User: Which surface of the target, a thiamine-binding protein domain-containing protein from Pseudomonadota, does this antibody Fv cover?

Target: MHDDQPRGVETYLAFQVIPRVRTGNNYEVVDRAIDVVKNANVPFVVGAMETTMRGELDQLLEIVKAAQQACLDHRAVEVITNIKIHTTTPSTTPVRCARPRPS

Starting Fv: VH: EVQLVESGGGLVQPGRSLRLSCTASGFTSNNPRMSWVRQAPGKGLEWVAEIIKFRPFTHTEYAESVKGRFTISRDDSKSIVYLQMNSLRTEDTALYYCTRIGLKTVKGGEYGQLVMDVWGKGTTVTVSS VL: DIQMTQSPSSVSASVGDRVTITCRASQSIFNELNWYQQKPGKAPKLLIYAASYLQSGVPSRFSGSGSGTDFTLTISSLQPEDFASYFCQQSFITVWTFGGGTKVEME

Backbone model:
Amino acid sequence: MHDDQPRGVETYLAFQVIPRVRTGNNYEVVDRAIDVVKNANVPFVVGAMETTMRGELDQLLEIVKAAQQACLDHRAVEVITNIKIHTTTPSTTPVRCARPRPS
Amino acid sequence: EVQLVESGGGLVQPGRSLRLSCTASGFTSNNPRMSWVRQAPGKGLEWVAEIIKFRPFTHTEYAESVKGRFTISRDDSKSIVYLQMNSLRTEDTALYYCTRIGLKTVKGGEYGQLVMDVWGKGTTVTVSS
Amino acid sequence: DIQMTQSPSSVSASVGDRVTITCRASQSIFNELNWYQQKPGKAPKLLIYAASYLQSGVPSRFSGSGSGTDFTLTISSLQPEDFASYFCQQSFITVWTFGGGTKVEME
């Protein structure tokens, strides 16, 4: 599991947290999830609909779990998280972390 | 202020082992991404290894020239990163730098990209008969 | 691995000269390119990140440009403290790779 990713293999993970709060707006809650990404020391892009990260899959999934937990720790009573994962090999056309085509 | 201090370099014979240490101070994050970069005398820079920790997982990567011989590890309780170098060869002779891989944000915080933003002064490893 | 080809390998220049250093990647790295400066006997230091953004404390005579595969570092008016080696480095794919370096030395 650790250190098993081949050299040059990159994974992109895009995710969106959709928290529900009892009162107030949910933008502050989403910001707490984005703070987790910003503190995780991986390349990222915050888009209008989703945040995309690049790195090792197991690590990216742990970042998503922590981001979802940050929502729950900051007033969310429910969180829906959408995740897309794209893994490429070094011979594949490069996929930029920023502004991927909508899927 | 973040500072990195390397130690453990020296003169060794081919086939022997050496362990480098990098002591970090002034870190404000609990999850620094760290690496080793080497520079042979009169040559350019070569990335050697990196270590990334995000509980419960640790991920390491190595340059092909050192894979199987070198091991990067860390002891977070002491704020130390190690490079265990086994089966040393004369071509491993270099000044070894410890670096922090940091994140820079651009375009109002929409993008985060990686840089080597802190470097130690290096520790010299000489492998010769 | 992504190969980084840097040119020239050295340049002799005088104070006040405009110096241009180029770096070419073997495949697109978008704008994920950093520049480092290394003075003799010193560790490298970050100069430019994301192809064109100056690190804090870097004088405005330094500029970076380019995207995709071709990148340029420019020193608009060389100063005495700018005689050093310069390295580009891609941060797009893990297995960080550096260009071979450019030594800027006094004519």

Reply: It covers the target strand carrying F44 to V46, the preceding loop, a helical patch around A40 and E62, and charged residues including R7 and R54. Numbering is sequential along each chain. All structures and binding effects here are computed, with none measured in an experiment.

User: Does I to G at VH position 101 weaken binding?

Reply: No, predicted binding is about equivalent. This CDR-H3 residue hydrogen bonds to target N41 through its backbone, which glycine can also do. The starting design remains the current lead.

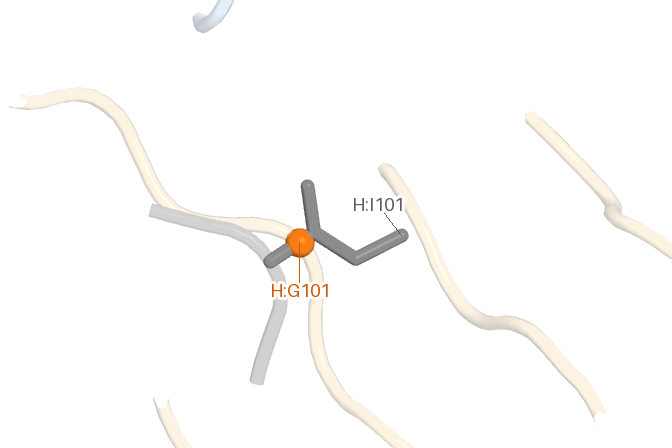
VH I to G at position 101, with the old side chain gray and the new orange; target residues, blue in other close-ups, are too distant to appear. Only one of the repeated predictions is pictured each time, with dashes for its possible hydrogen bonds; the discussion ignores those that don't recur across predictions.

User: Is G to V at VH position 112 favourable?

Reply: No, it is predicted to be very unfavourable. The glycine pairs backbone to backbone with target F44, whereas the mutant has no reliable placement. A side chain probably hinders that close approach.

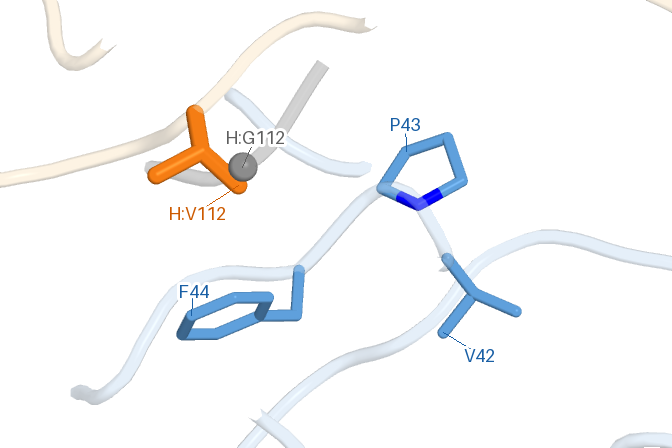
VH G to V at position 112, beside target V42, P43 and F44.

User: Should F to I at VH position 57, with G to R at VH position 112, be avoided?

Reply: Yes, expected binding drops sharply. VH F57 in CDR-H2 lies against target D58 and E62, but the mutant yields no convincing complex. Losing the glycine is a plausible cause, though the two effects cannot be separated.

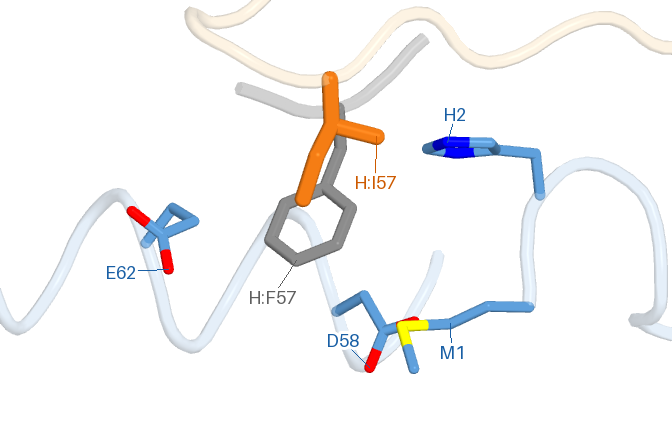
VH F to I at position 57, overlaid on the earlier pose near target D58 and E62.

User: Do T to S at VH position 58 and L to I at VH position 103 make a weaker binder?

Reply: A stronger one, in fact, by prediction, and it becomes the current lead. Neither residue at VH 58 steadily touches the target. At VH 103, leucine meets target K38 and F44, while isoleucine keeps only F44. Elsewhere, VL F92 gains packing against target R54, and VH I101 loses its hydrogen bond. These mixed changes leave the gain unexplained.

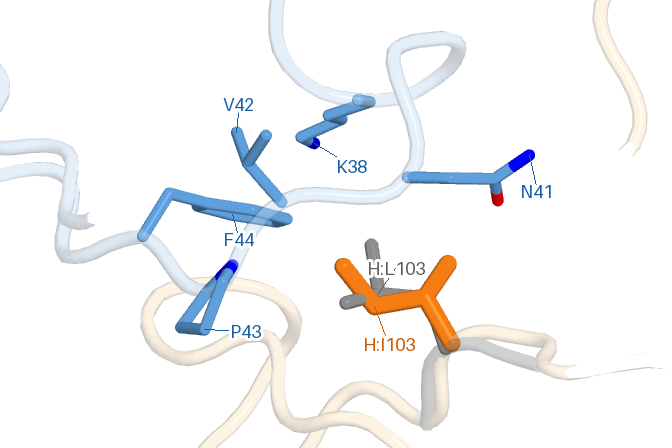
VH L to I at position 103, with target K38 and N41 to F44.

User: Does G to S at VH position 108 help?

Reply: It is neutral in the model and is not kept. Neither residue makes a lasting target contact, which may explain the tolerance.

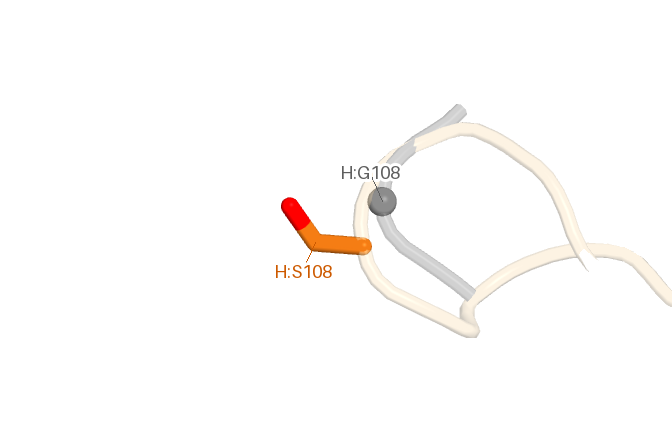
VH G to S at position 108, with no target residue near enough to show.

User: Should I avoid combining E to M at VH position 110, S to Q at VL position 91 and I to H at VL position 93?

Reply: Yes, predicted binding drops. The backbone bonds from VH 110 to target V46 and from VL 91 to target R54 survive, and methionine adds packing on V46. However, VL I93 rests against target G8 and E10, while histidine only grazes E10. That loss may matter, but the pose also shifts, and no substitution is tested alone.

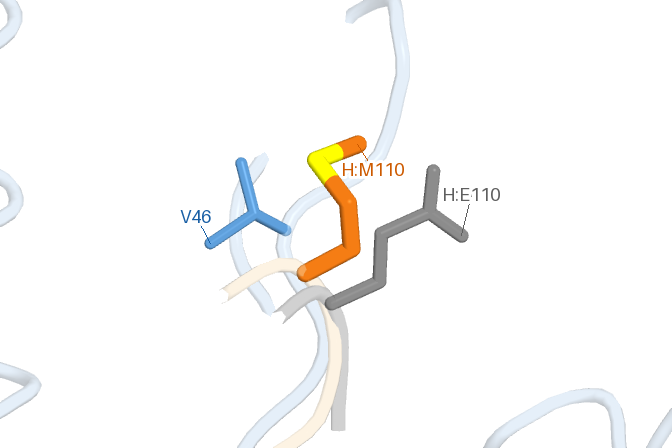
VH E to M at position 110, beside target V46.

User: Is binding weaker with P to N at VH position 56?

Reply: No, it is predicted to be stronger, making this mutant the current lead. Proline presses against target E62, which asparagine hardly reaches. The Fv shifts, however: VH P32 meets target N41, VH R55 meets target A66, and VH I101 regains its bond to N41. Removing the rigid proline may let CDR-H2 settle better.

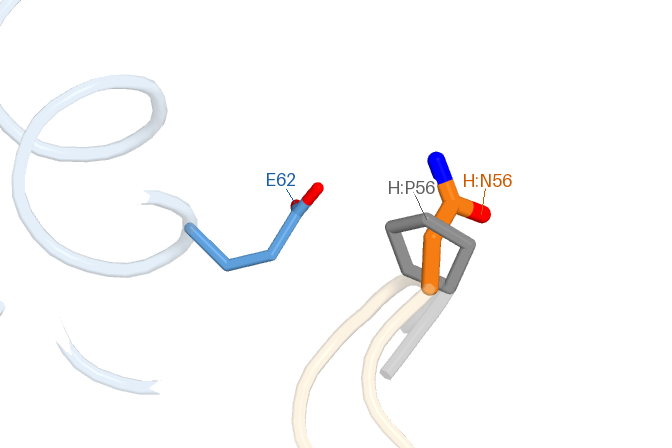
VH P to N at position 56, beside target E62.

User: Is L to Y at VH position 114 a favourable substitution?

Reply: No, it is modelled as unfavourable. Both side chains sit against target V42 and P43, but the pose moves, and VH R33 loses its hydrogen bond to the target N41 backbone. A bond gained between VL S91 and target R54 apparently does not compensate.

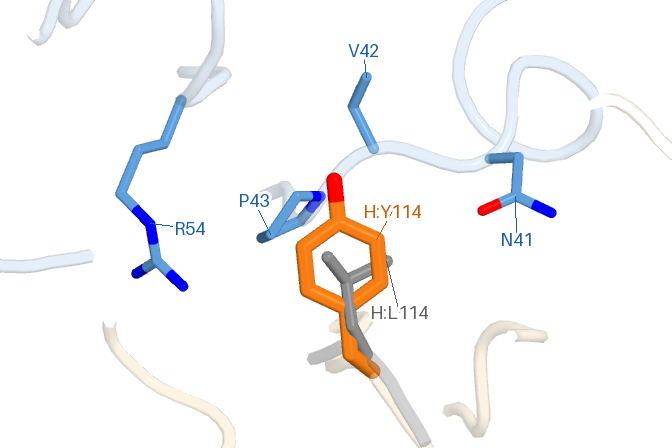
VH L to Y at position 114, with target N41, V42, P43 and R54.

User: Should G to Y at VH position 112 be avoided?

Reply: Yes, computed binding falls. Tyrosine keeps the backbone bond to target F44 and adds packing on K38 and F44. Yet VH I103 loses target N41 and V42, and VL I93 loses target E10. Even a side chain that fits here seems to cost contacts elsewhere.

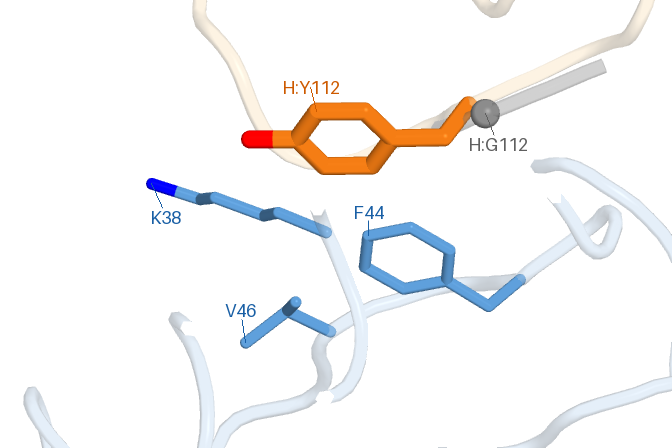
VH G to Y at position 112, with target K38, F44 and V46.

User: Do F to K at VH position 54 and E to W at VL position 32 weaken binding?

Reply: Yes, the prediction is much weaker binding, with no dependable pose. In the current lead, VH F54 covers target A40, E62, I63 and A66, and VL E32 forms a salt bridge with target R54. Putting charge on a largely nonpolar patch could hurt, as could removing the bridge.

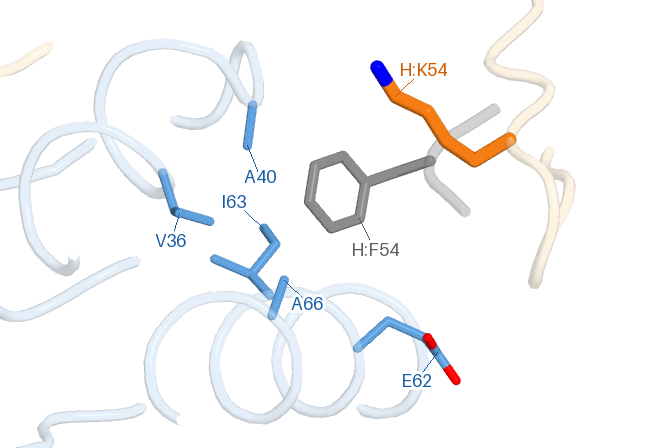
VH F to K at position 54, overlaid on the earlier pose near target A40, E62, I63 and A66.

User: Is L to G at VH position 114 beneficial?

Reply: No, it is expected to be very harmful, and no credible complex emerges. Glycine has no side chain to replace leucine against target V42 and P43. Together with the tyrosine result, this suggests a site suited to leucine's size and shape.

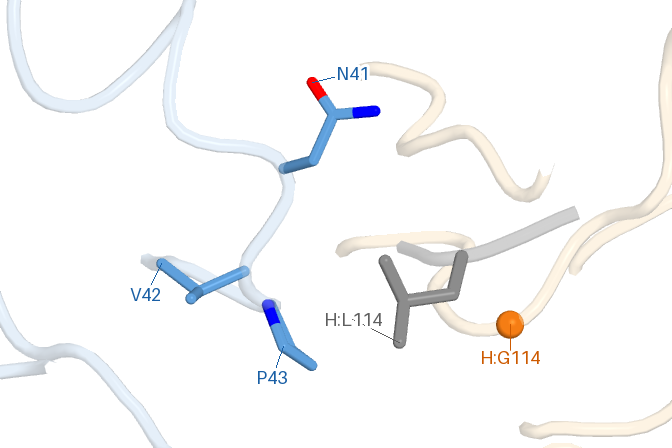
VH L to G at position 114, overlaid on the earlier pose near target N41, V42 and P43.

User: Should I steer clear of F to W at VH position 54 with G to M at VH position 112?

Reply: Yes, predicted binding falls steeply, and the Fv cannot be placed reliably. Tryptophan may crowd the helical patch that phenylalanine covers, or methionine may disturb the pairing with target F44. Tryptophan alone is untested.

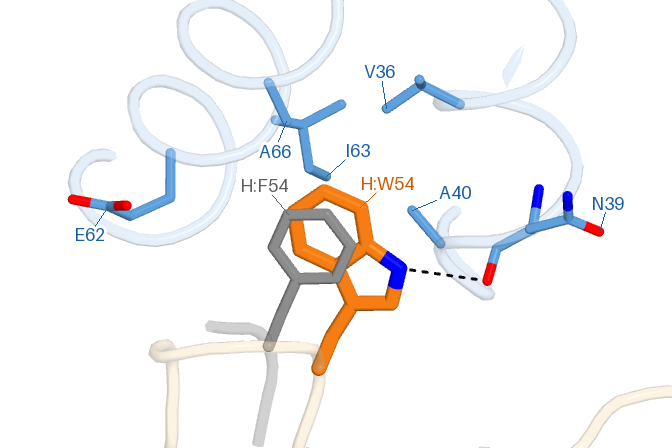
VH F to W at position 54, near target A40, E62, I63 and A66.

User: Is the binder weaker with F to Y at VH position 57, Y to A at VH position 111 and I to R at VL position 93?

Reply: No, it is modelled as stronger and becomes the current lead. VH Y57 keeps the ring's contacts with target E56, D58, Q59 and E62, and adds a hydrogen bond to E56. VL R93 replaces simple packing on target E10 with a salt bridge and bonds to the target G8 backbone. VH A111 gives up tyrosine's packing on target V45 and R99, only brushing the strand. The polar gains suit these acidic spots, but the pose shifts and the credit belongs to the set.

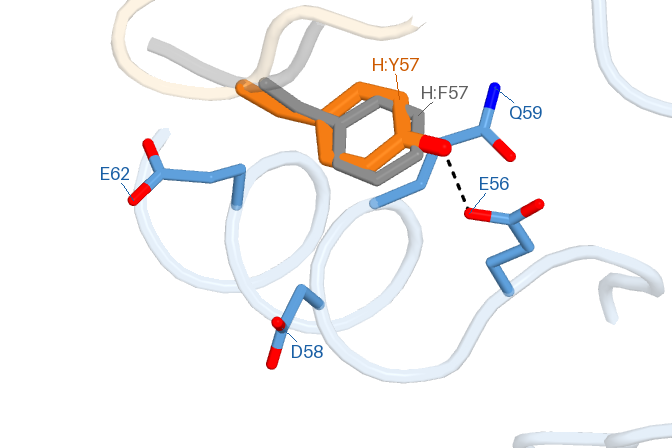
VH F to Y at position 57, with target E56, D58, Q59 and E62.

User: Is it favourable to combine Y to S at VH position 57, L to V at VH position 114 and E to Q at VL position 32?

Reply: No, the prediction is highly unfavourable, with no trustworthy pose. Serine removes the ring lying across target E56, D58, Q59 and E62, valine shortens the reach toward target N41 to P43, and glutamine cannot form the salt bridge with target R54. Any of these could contribute.

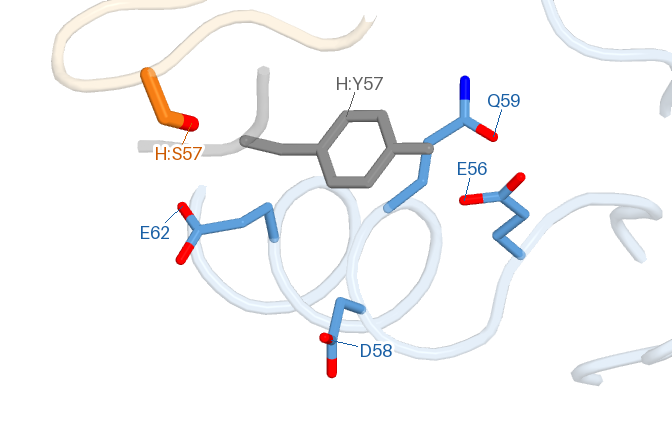
VH Y to S at position 57, overlaid on the earlier pose near target E56, D58, Q59 and E62.

User: Should T to F at VH position 105, with G to V at VH position 112, be avoided?

Reply: Yes, expected binding drops greatly, and the placement is uncertain. VH T105 only skims target F44, while VH G112 bonds to its backbone. Valine alone is similarly damaging in the starting design, so it is the likelier cause.

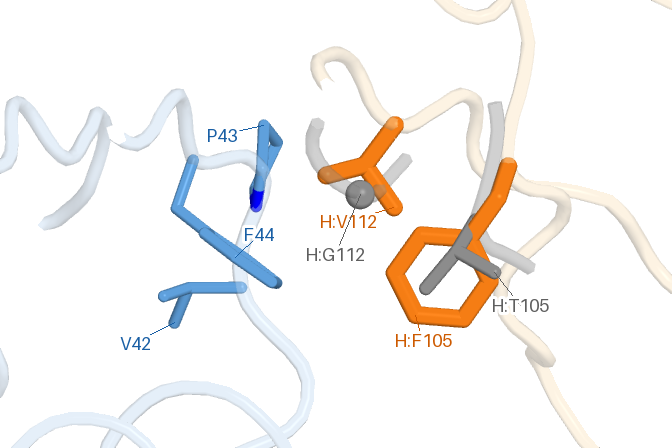
VH G to V at position 112 and T to F at position 105, with target V42, P43 and F44.

User: Which design comes out best, and what does this target want?

Reply: The current lead, carrying VH N56, Y57, S58, I103 and A111 plus VL R93, is predicted to bind far better than the start, with moderate confidence in its interface.

Final Fv: VH: EVQLVESGGGLVQPGRSLRLSCTASGFTSNNPRMSWVRQAPGKGLEWVAEIIKFRNYSHTEYAESVKGRFTISRDDSKSIVYLQMNSLRTEDTALYYCTRIGIKTVKGGEAGQLVMDVWGKGTTVTVSS VL: DIQMTQSPSSVSASVGDRVTITCRASQSIFNELNWYQQKPGKAPKLLIYAASYLQSGVPSRFSGSGSGTDFTLTISSLQPEDFASYFCQQSFRTVWTFGGGTKVEME

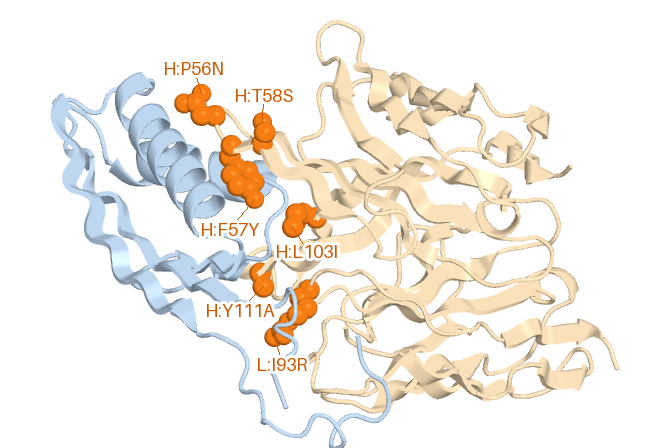
The final complex, with the target pale blue, the binder pale orange and side chains that differ from the start as orange spheres.

The predictions favour backbone pairing from VH E110 and G112 to target V46 and F44, with aliphatic VH I103 and L114 against the preceding loop. They favour aromatic rings at VH 54 and 57 over the helical patch, and asparagine over proline at VH 56. Complementary charges, VL E32 facing target R54 and VL R93 facing target E10, also appear useful, though the evidence for both rings and charges comes from combined substitutions.

They argue most clearly against replacing VH G112, or making VH L114 much larger or smaller. VH 101 and 108 tolerate the substitutions tried, without predicted gain.